# Designing an antibody against an E2F/DP winged-helix domain

The target is an E2F/DP family winged-helix DNA-binding domain-containing protein from Otomorpha, possibly just one domain of it: THTHTTEPHFAWHYRCDVSLWKLTKRFMELFCMAPDGILDLKEATQKLGTHKRRVYDITNVLFGIDVIQKESANKIKWS

The starting binder is an antibody Fv: VH: EVQLQQSGAELVKPGASVKLSCTASGFRLSIYDIHWVKQRPEQGLEWIGRILTFVDSKKYDPKFQGKATITADTSSNTAYLQLSSLTSEDTAVYYCARTPGRFYWGQGTTLTVSS VL: DIVLTQSQKFMSTSVGDRVSVTCKASQNVGNELAWYQQKPGQSPKALIYSVSKRYSGVPDRFTGSGSGTDFTLTISNVQSEDLAEYFCQQYDPNLMTFGGGTKLEIK

Modelled complex:
């Protein structure tokens, strides 16, 4: 596990059910290869094969722990 | 300033194992990802794999599975590449690099496998 | 597996010239293509992402173009500091591959 200096990560992990956690891992893997650090949420929703509400559940938590910021409509940027 | 400081050159014998390190400064490994890339003059750049510490995920190019093990220690802000059962084919420069965003590369570590 | 082929291993040019480095993908990679520069004795440096977008600090004489399977890095008004090896790179969520490289010599 990570140290408590990464507490936003641990707080996120403990607050998700298993299904949302699996979706979150796939979401973050899309970010890993984002060469400008920007992810299009419409594209992410399509690639994940899920509902936009599930993607918003993920991004709301990530916003809440300051890991991402809004870049523009439907686009988020890694902090 | 973002920096990845890699460990020094290694000279090792065939059959041994080695553990290379990559220490990050200017950012936290707990929220960024580290990739490892092998470079040989005739074979160019080969992606080995990456570690996504935020969600506890690792991925490797199939040809490095069984050869390479990527780990990270967030308390020391250091990522590691362990290479096992070394042969002359493992002689190369090994780079670590950070994502998401622009790939920021470490300076490289030269590994020489020789009798 | 995606294979990136840079058909010319070596290219020679002069200061002020315009050169083009080509990269052909074995299958359609969409816009997930980047270009790297590696100067002698240095680690690689990312120049271009998403086919044609320059990273901050990259001179505008470096331009990327192409689509589908055929991609080009063009260096206009070549400078002596452009002596380097240039690599294309394909990226997606699960795999990253590099072209074999093109060494540019300046005469």
């Amino acid at each position: 596990t990570h140290t408590h200096t990464t507490e936003p990560h641990f707080a996120w992990h403990y607050r998700c059910d298993v299904s949302l956690w699996k979706l979150t891992k796939r979401f973050m893997e899309l970010f890993c290869m984002a060469p400008d650090g920007i992810l299009d949420l419409k594209e992410a929703t399509q690639k994940l094969g899920t509902h936009k509400r599930r993607v918003y559940d993920i991004t709301n938590v990530l916003f809440g722990i300051d890991v991402i910021q809004k870049e523009s409509a439907n686009k988020i940027k890694w902090s | 300033e973002v920096q990845l400081q890699q460990s020094g050159a290694e000279l090792v014998k065939p059959g041994a194992s080695v553990k290379l390190s990559c220490t990050a400064s200017g950012f936290r490994l707990s929220i960024y990802d580290i990739h490892w890339v092998k470079q040989r003059p005739e074979q160019g750049l080969e992606w080995i794999g990456r570690i996504l510490t935020f969600v506890d995920s690792k991925k490797y190019d199939p040809k490095f599975q069984g050869k390479a093990t990527i780990t990270a220690d967030t308390s020391s802000n250091t990522a590691y590449l362990q290479l096992s059962s070394l042969t002359s084919e493992d002689t190369a420069v090994y780079y670590c690099a950070r994502t998401p965003g622009r790939f920021y590369w470490g300076q490289g570590t030269t590994l020489t496998v020789s009798s | 597996d995606i294979v990136l082929t840079q058909s010319q291993k070596f290219m020679s040019t002069s200061v002020g010239d315009r050169v083009s480095v080509t990269c052909k993908a074995s299958q359609n990679v969409g816009n997930e293509l980047a270009w790297y520069q590696q100067k002698p004795g240095q680690s690689p440096k990312a120049l271009i992402y998403s086919v044609s977008k320059r990273y901050s600090g990259v001179p505008d004489r470096f331009t990327g173009s192409g689509s589908g399977t055929d991609f080009t890095l063009t260096i206009s008004n070549v400078q002596s500091e452009d002596l380097a090896e240039y690599f294309c790179q394909q990226y997606d969520p699960n795999l990253m591959t590099f072209g074999g490289g093109t060494k540019l010599e300046i005469k």

The site centers on a target helix carrying Lys25, Met28, Glu29, Cys32 and Met33, and on the loop that follows, from Ala34 to Gly37. Target Val67, Trp78 and Ser79 lie toward the heavy chain, and Lys47 toward the light chain. Residues are numbered sequentially along each chain, not by an antibody scheme.

Every structure and binding effect described here is a computational prediction, not a measurement. Each design is built on the running best and compared with it.

Design 1. Heavy-chain Phe54 to Leu and Thr99 to Ile are together predicted to impair binding. Phe54 rests against target His9, Met28, Leu62, Ile65 and Val67, of which the smaller Leu keeps only Val67. Ile99 has no hydroxyl, so the hydrogen bond from Thr99 to the target's Cys32 backbone disappears. Backbone bonds from heavy-chain Ile31 to target Trp78 and from heavy-chain Gly101 to target Ala34 go too. Either mutation could be responsible.

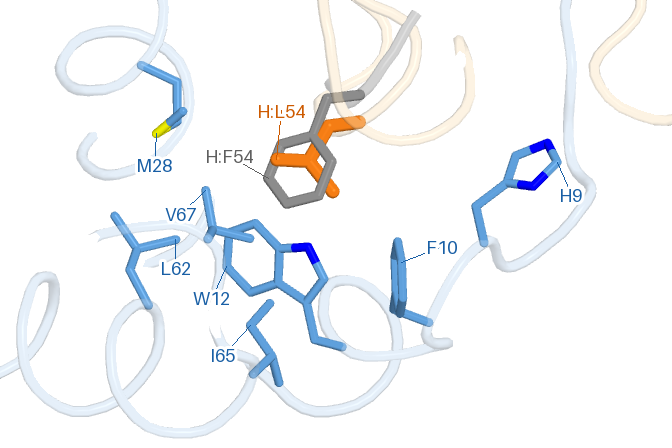
Heavy-chain Phe54 to Leu near target His9, Met28, Leu62, Ile65 and Val67, with the old side chain gray, the new one orange and target residues blue. In every panel, a dashed line is a polar contact in that particular model; some don't hold up in repeat predictions, and the text doesn't count them.

Design 2. Heavy-chain Ser30 to Lys and Ile31 to Leu leave predicted binding about the same. Position 30 has no lasting contact with the target either way. Leu31 adds a contact with target Val67 and keeps the hydrogen bond to Trp78, which uses the binder's backbone and so needs no particular side chain. The starting design remains the running best.

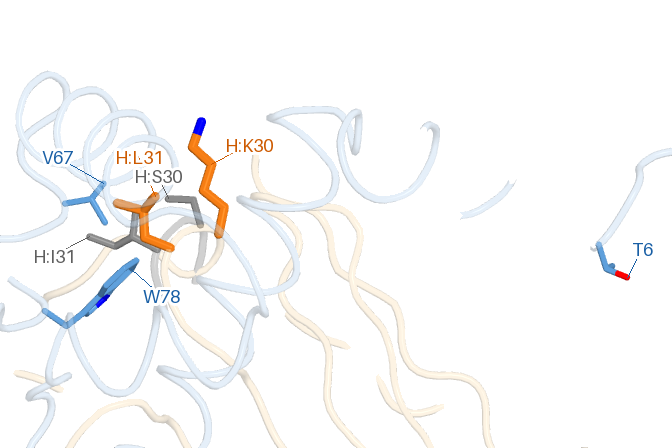
Heavy-chain Ser30 to Lys and Ile31 to Leu, with target Thr6, Val67 and Trp78.

Design 3. With heavy-chain Val55 to Gly and Gly101 to His, the antibody is far less likely to bind, by the model. No reliable pose emerges, so only the old contacts offer clues. Gly55 removes the side chain that sits against target Trp21, Lys25 and Met28. Gly101 pairs backbone to backbone with target Ala34, a close approach that may leave little room for a histidine ring.

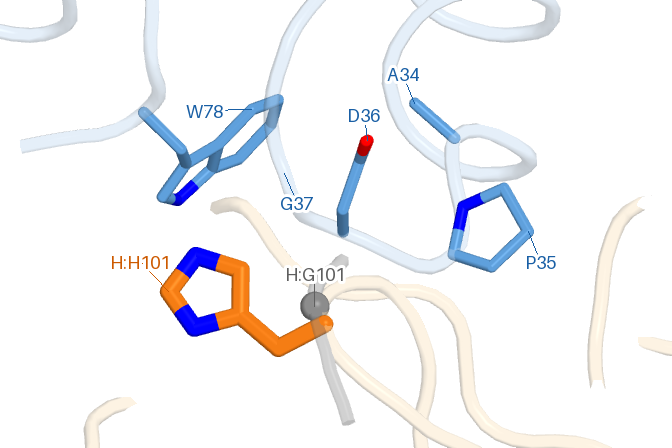
Heavy-chain Gly101 to His, with target Ala34, Pro35, Asp36, Gly37 and Trp78.

Design 4. Light-chain Tyr49 to Leu and Tyr91 to Phe are predicted to destabilize the complex severely. The model cannot place this antibody with confidence. Both tyrosines lie against target Pro35, and Tyr49, a framework residue, also meets Asp36. Aromatic faces make good partners for a proline ring, so losing one at position 49 is a plausible cause, though the missing hydroxyl at 91 may also matter.

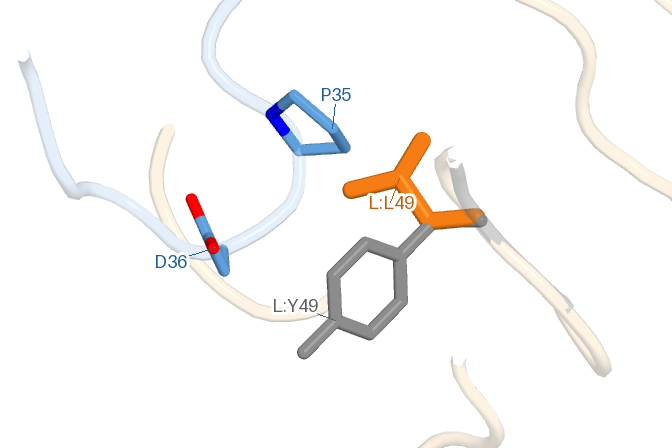
Light-chain Tyr49 to Leu, laid onto the earlier design's pose, with target Pro35 and Asp36.

Design 5. Heavy-chain Tyr32 to Phe, paired with light-chain Tyr49 to Ser, is predicted to impair binding. Phe32 still lies on target Trp78 but cannot hydrogen-bond to the Ser79 backbone. Ser49 forms a hydrogen bond with target Asp36 while giving up Pro35. The antibody shifts, and the new contacts it finds apparently do not repay what the two tyrosines provided.

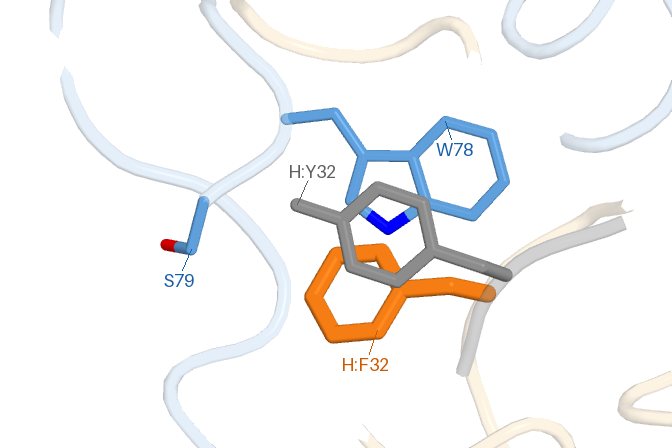
Heavy-chain Tyr32 to Phe, with target Trp78 and Ser79.

Design 6. Combining heavy-chain Arg50 to Leu with light-chain Tyr49 to Gly makes binding much less likely, by the model. There is no trustworthy pose to inspect. Leu cannot replace the salt bridge between Arg50 and target Glu29, and Gly leaves nothing to cover target Pro35 and Asp36. Weakening two separate parts of the interface at once may explain the size of the drop.

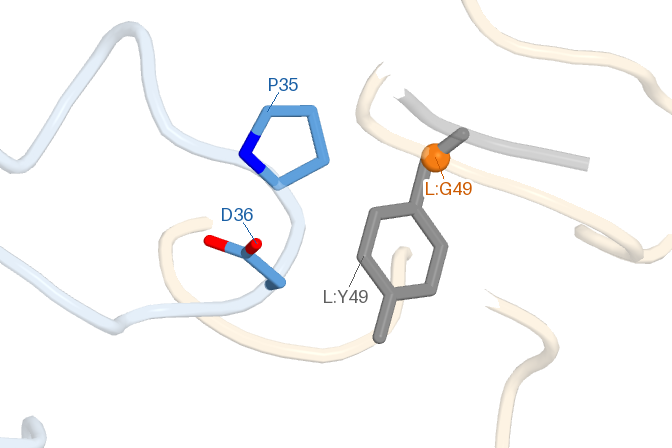
Light-chain Tyr49 to Gly, with target Pro35 and Asp36.

Design 7. Heavy-chain Ile31 to Trp and Tyr32 to Glu are predicted to impair binding greatly. The placement of the antibody is too uncertain to read new contacts. Both original residues engage target Trp78, through the backbone at 31 and the ring at 32. A charged, flexible Glu is probably a poor substitute for that ring, and a bulky Trp next door may add crowding.

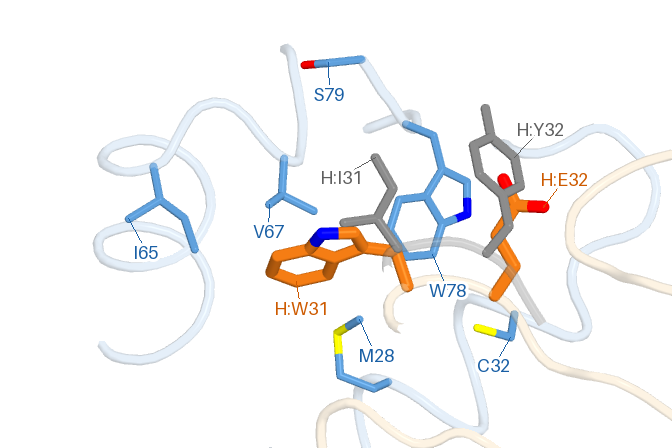
Heavy-chain Ile31 to Trp and Tyr32 to Glu, with target Met28, Cys32, Val67, Trp78 and Ser79.

Design 8. Heavy-chain Ile31 to Leu and Ser57 to Asp make little difference to the complex's predicted stability. Leu31 again keeps its backbone bond to target Trp78. Asp57 trades the hydrogen bond from Ser57 to target Glu29 for a salt bridge with target Lys25, but it also puts a negative charge beside Glu29. Attraction and repulsion may roughly cancel, and the running best is unchanged.

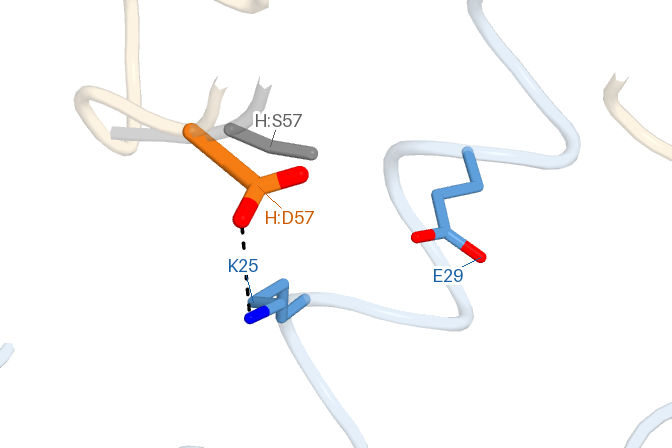
Heavy-chain Ser57 to Asp, with target Lys25 and Glu29.

Design 9. After heavy-chain Arg28 to Lys and Thr99 to Val, the antibody is less likely to bind, by the model. Neither residue at 28 holds a steady contact, which points toward position 99. Val is shaped like Thr and touches target Met33, but cannot hydrogen-bond to the Cys32 backbone. As in design 1, the backbone bonds to target Trp78 and Ala34 also vanish, suggesting that the Thr hydroxyl helps seat the heavy-chain loops.

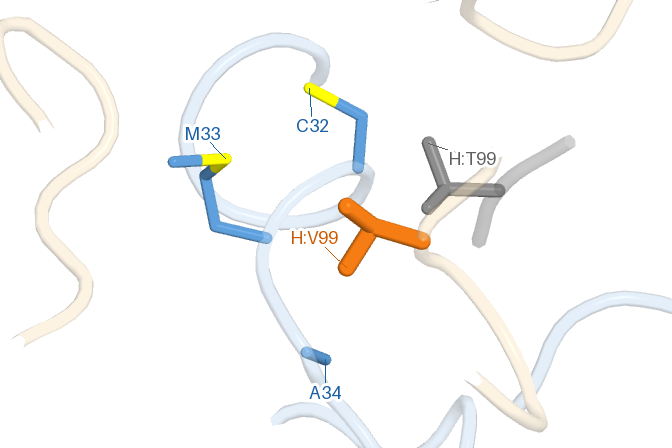
Heavy-chain Thr99 to Val, with target Cys32, Met33 and Ala34.

Design 10. Heavy-chain Ile31 to Glu and Arg50 to Pro are predicted to destabilize the complex. Glu31 preserves the backbone bond to target Trp78. Pro50 loses the salt bridge to target Glu29 and only grazes Cys32. Heavy-chain Lys59 picks up Glu29 instead, but heavy-chain contacts with target Trp21 and Phe31 slip away. Proline may also strain the antibody's strand here.

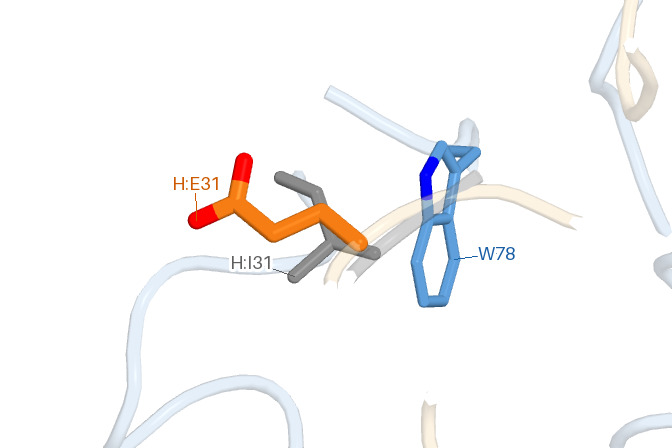
Heavy-chain Ile31 to Glu, with target Trp78.

Design 11. Heavy-chain Tyr32 to His and Phe54 to His leave the antibody far less likely to bind, by the model. No dependable pose results. Histidine keeps a ring at both positions, but a smaller and more polar one. At 32 it may fall short of the target's Ser79 backbone, and at 54 it probably suits the oily patch of target Met28, Leu62, Ile65 and Val67 poorly.

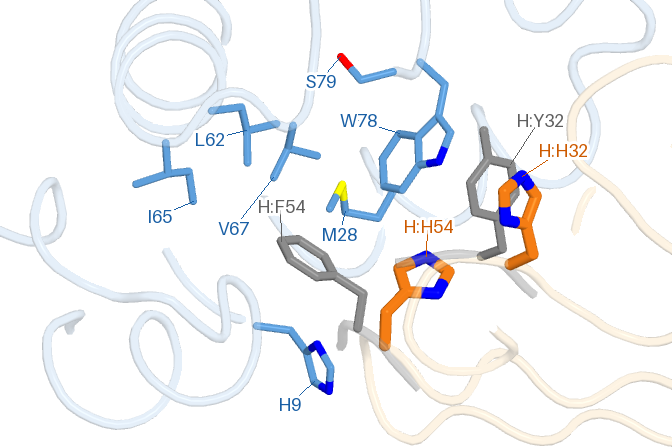
Heavy-chain Tyr32 to His and Phe54 to His, with target His9, Met28, Leu62, Ile65, Val67, Trp78 and Ser79.

Design 12. Heavy-chain Phe54 to Leu and light-chain Asp92 to Gly are predicted to improve binding. The contacts do not explain why: Leu54 gives up the broad Phe contacts for one with target Trp78, and position 92 merely brushes target Met33 before and after. Removing a charge or freeing the light-chain loop might help. Since Leu54 is acceptable here, Ile99 becomes the likelier problem in design 1. Both mutations are carried forward in a new running best.

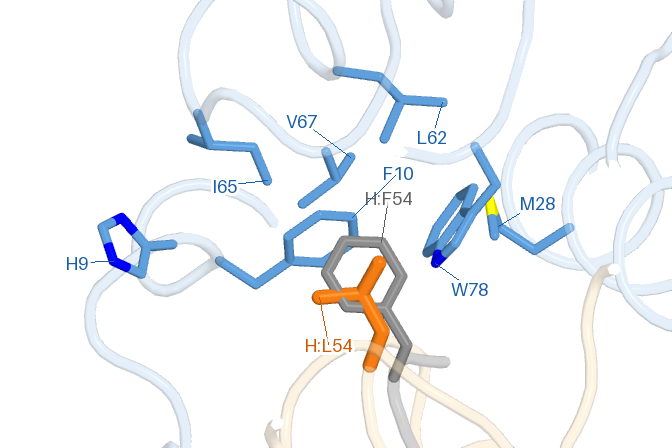
Heavy-chain Phe54 to Leu, with target His9, Met28, Leu62, Ile65, Val67 and Trp78.

Design 13. With heavy-chain Asp33 to Ala and light-chain Glu32 to Tyr, the antibody is more likely to bind, by the model. Ala33 keeps the contact with target Cys32 without pressing a charge against it, which may be cheaper to bury. Light-chain Tyr32 replaces a salt bridge to target Lys47 with a hydrogen bond. Elsewhere, heavy-chain Asp56 gains a backbone bond to target Lys25. The two effects cannot be separated, and both mutations join the running best.

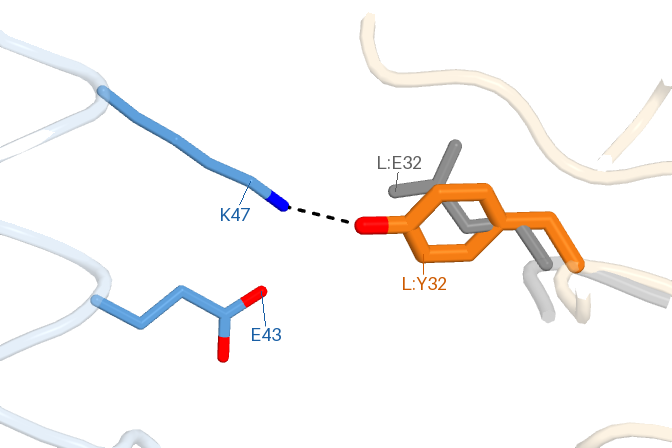
Light-chain Glu32 to Tyr, with target Glu43 and Lys47.

Design 14. Light-chain Asn94 to Asp and Met96 to Val are predicted to stabilize the complex. Asn94 has no steady partner, whereas Asp94 forms a salt bridge with target Arg26. The shorter Val96 withdraws from target Met33, which heavy-chain Phe103 now contacts, and light-chain Pro93 reaches Arg26. These gains apparently outweigh two like-charge approaches, Asp94 to target Glu29 and heavy-chain Lys59 to Arg26. This becomes the running best.

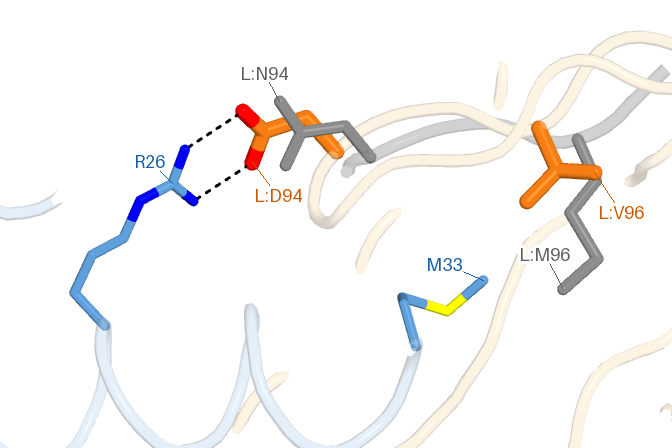
Light-chain Asn94 to Asp and Met96 to Val, with target Arg26 and Met33.

Design 15. Heavy-chain Val55 to Trp, with light-chain Val96 back to Met, is predicted to impair binding sharply. Trp55 keeps the old partners, adds target Thr24 and hydrogen-bonds to the Trp21 backbone, while Met96 regains target Met33. But the pose moves, breaking the bonds from heavy-chain Tyr32 to target Ser79 and from heavy-chain Asp56 to target Lys25. The large ring may gain its local contacts by pushing the rest out of place.

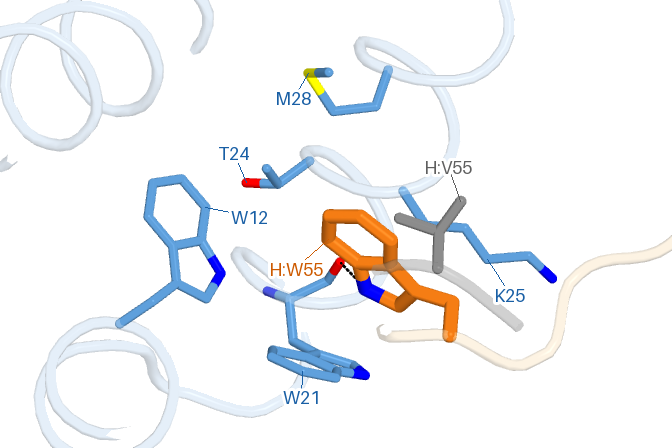
Heavy-chain Val55 to Trp, with the old binder laid onto the new pose, near target Trp21, Thr24, Lys25 and Met28.

Design 16. Light-chain Tyr55 to Thr and Pro93 to Asn make the antibody less likely to bind, by the model. Tyr55 both covers target Pro35 and hydrogen-bonds to its backbone, while Pro93 lies along target Arg26, Glu29 and Leu30. Neither replacement holds on to the target. The salt bridge from light-chain Asp94 to Arg26 also goes, perhaps because the rigid proline positions its neighbor.

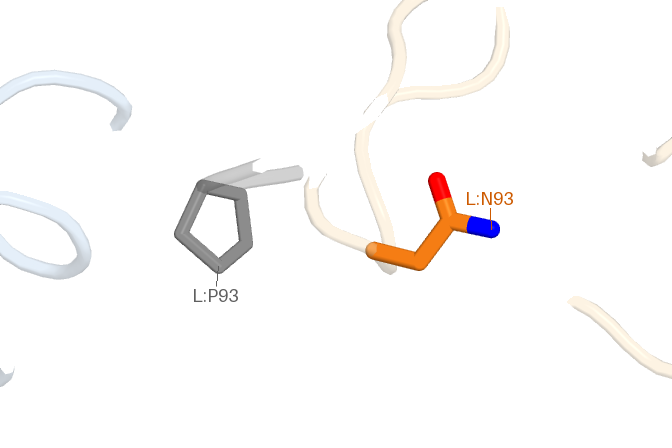
Light-chain Pro93 to Asn, with the old binder laid onto the new pose and no target residue close enough to draw.

Design 17. Heavy-chain Tyr32 to Gly and Thr99 to Asp are predicted to destabilize the complex. Gly32 scarcely reaches target Trp78 and loses the bond to Ser79. Asp99, though polar, does not reproduce the bond to the target's Cys32 backbone, probably because its carboxylate cannot donate a hydrogen. The antibody shifts, and heavy-chain Arg28 finds the backbone of target Ile65 and Asp66, but heavy-chain Ala33 and His35 lose target Cys32 and Met33.

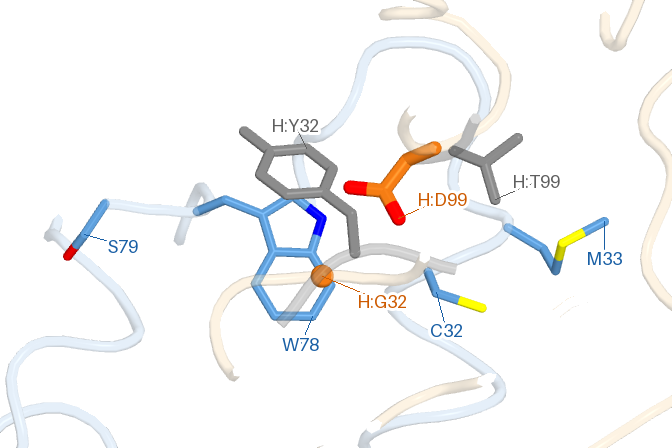
Heavy-chain Tyr32 to Gly and Thr99 to Asp, with target Cys32, Met33, Trp78 and Ser79.

Design 18. With heavy-chain His35 to Phe and Val55 to Tyr, binding is much less likely, by the model. Phe35 still touches target Met33, and Tyr55 adds target Thr24 to the contacts Val makes. As with Trp55, however, heavy-chain Asp56 loses its backbone bond to target Lys25, and heavy-chain Leu52 also leaves target Cys32. Excess bulk at 55 is a reasonable suspect, though Phe35 may share the blame.

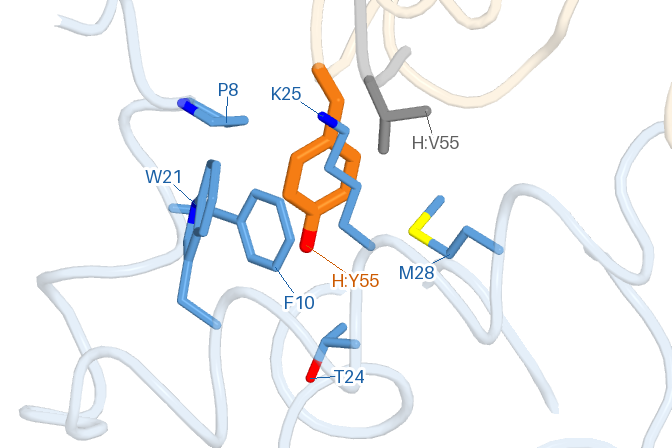
Heavy-chain Val55 to Tyr, with target Pro8, Phe10, Trp21, Thr24, Lys25 and Met28.

The overall best is design 14, which has a confidently modelled interface and is predicted to bind far better than the start. It carries heavy-chain Asp33 to Ala and Phe54 to Leu, plus light-chain Glu32 to Tyr, Asp92 to Gly, Asn94 to Asp and Met96 to Val.

Its sequence is: VH: EVQLQQSGAELVKPGASVKLSCTASGFRLSIYAIHWVKQRPEQGLEWIGRILTLVDSKKYDPKFQGKATITADTSSNTAYLQLSSLTSEDTAVYYCARTPGRFYWGQGTTLTVSS VL: DIVLTQSQKFMSTSVGDRVSVTCKASQNVGNYLAWYQQKPGQSPKALIYSVSKRYSGVPDRFTGSGSGTDFTLTISNVQSEDLAEYFCQQYGPDLVTFGGGTKLEIK

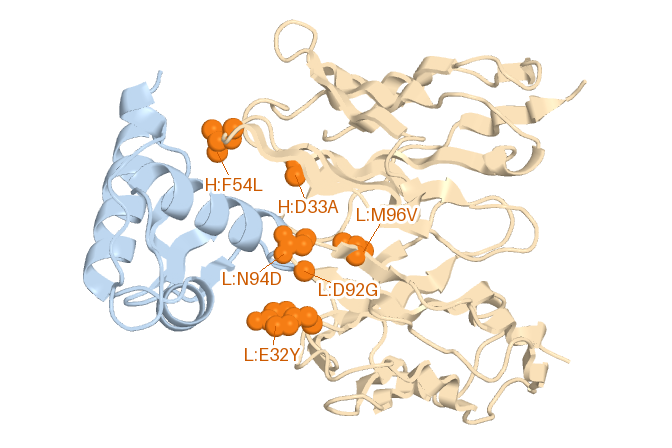
The whole final complex, with the target pale blue, the binder pale orange and side chains that differ from the start as orange spheres.

What does this target want from a binder? Mutations always come in pairs here, so preferences at single positions are inferences. At the center, the predictions favor a close fit to the target backbone from Cys32 to Pro35: a small hydrogen-bond donor at heavy-chain Thr99, with Gly101 and Arg102 pairing through their own backbones. Heavy-chain Ala33 and Pro100 meet target Cys32, while heavy-chain His35 and Phe103 cover target Met33.

Around that center, the predictions favor tyrosines. Light-chain Tyr49, Tyr55 and Tyr91 surround target Pro35, and heavy-chain Tyr32 lies on target Trp78 while bonding to the Ser79 backbone. In the final model, light-chain Tyr32 hydrogen-bonds to target Glu43 and Lys47. Along the target helix, medium-sized nonpolar residues fit at heavy-chain Leu52 and Val55, with Leu54 beside target Val67. Heavy-chain Ser57 bonds to target Glu29, and light-chain Pro93 and an acidic Asp94 engage target Arg26. Heavy-chain positions 30 and 31 tolerate modest changes.

The predictions argue against replacing the tyrosines around target Pro35 and Trp78, losing the hydroxyl at heavy-chain 99, or adding bulk at heavy-chain 101. Both designs that replace heavy-chain Arg50 also fare worse, although its salt bridge does not feature in the final interface. At heavy-chain 55, they favor Val over both Gly and large aromatics, even though the aromatics touch more of the target.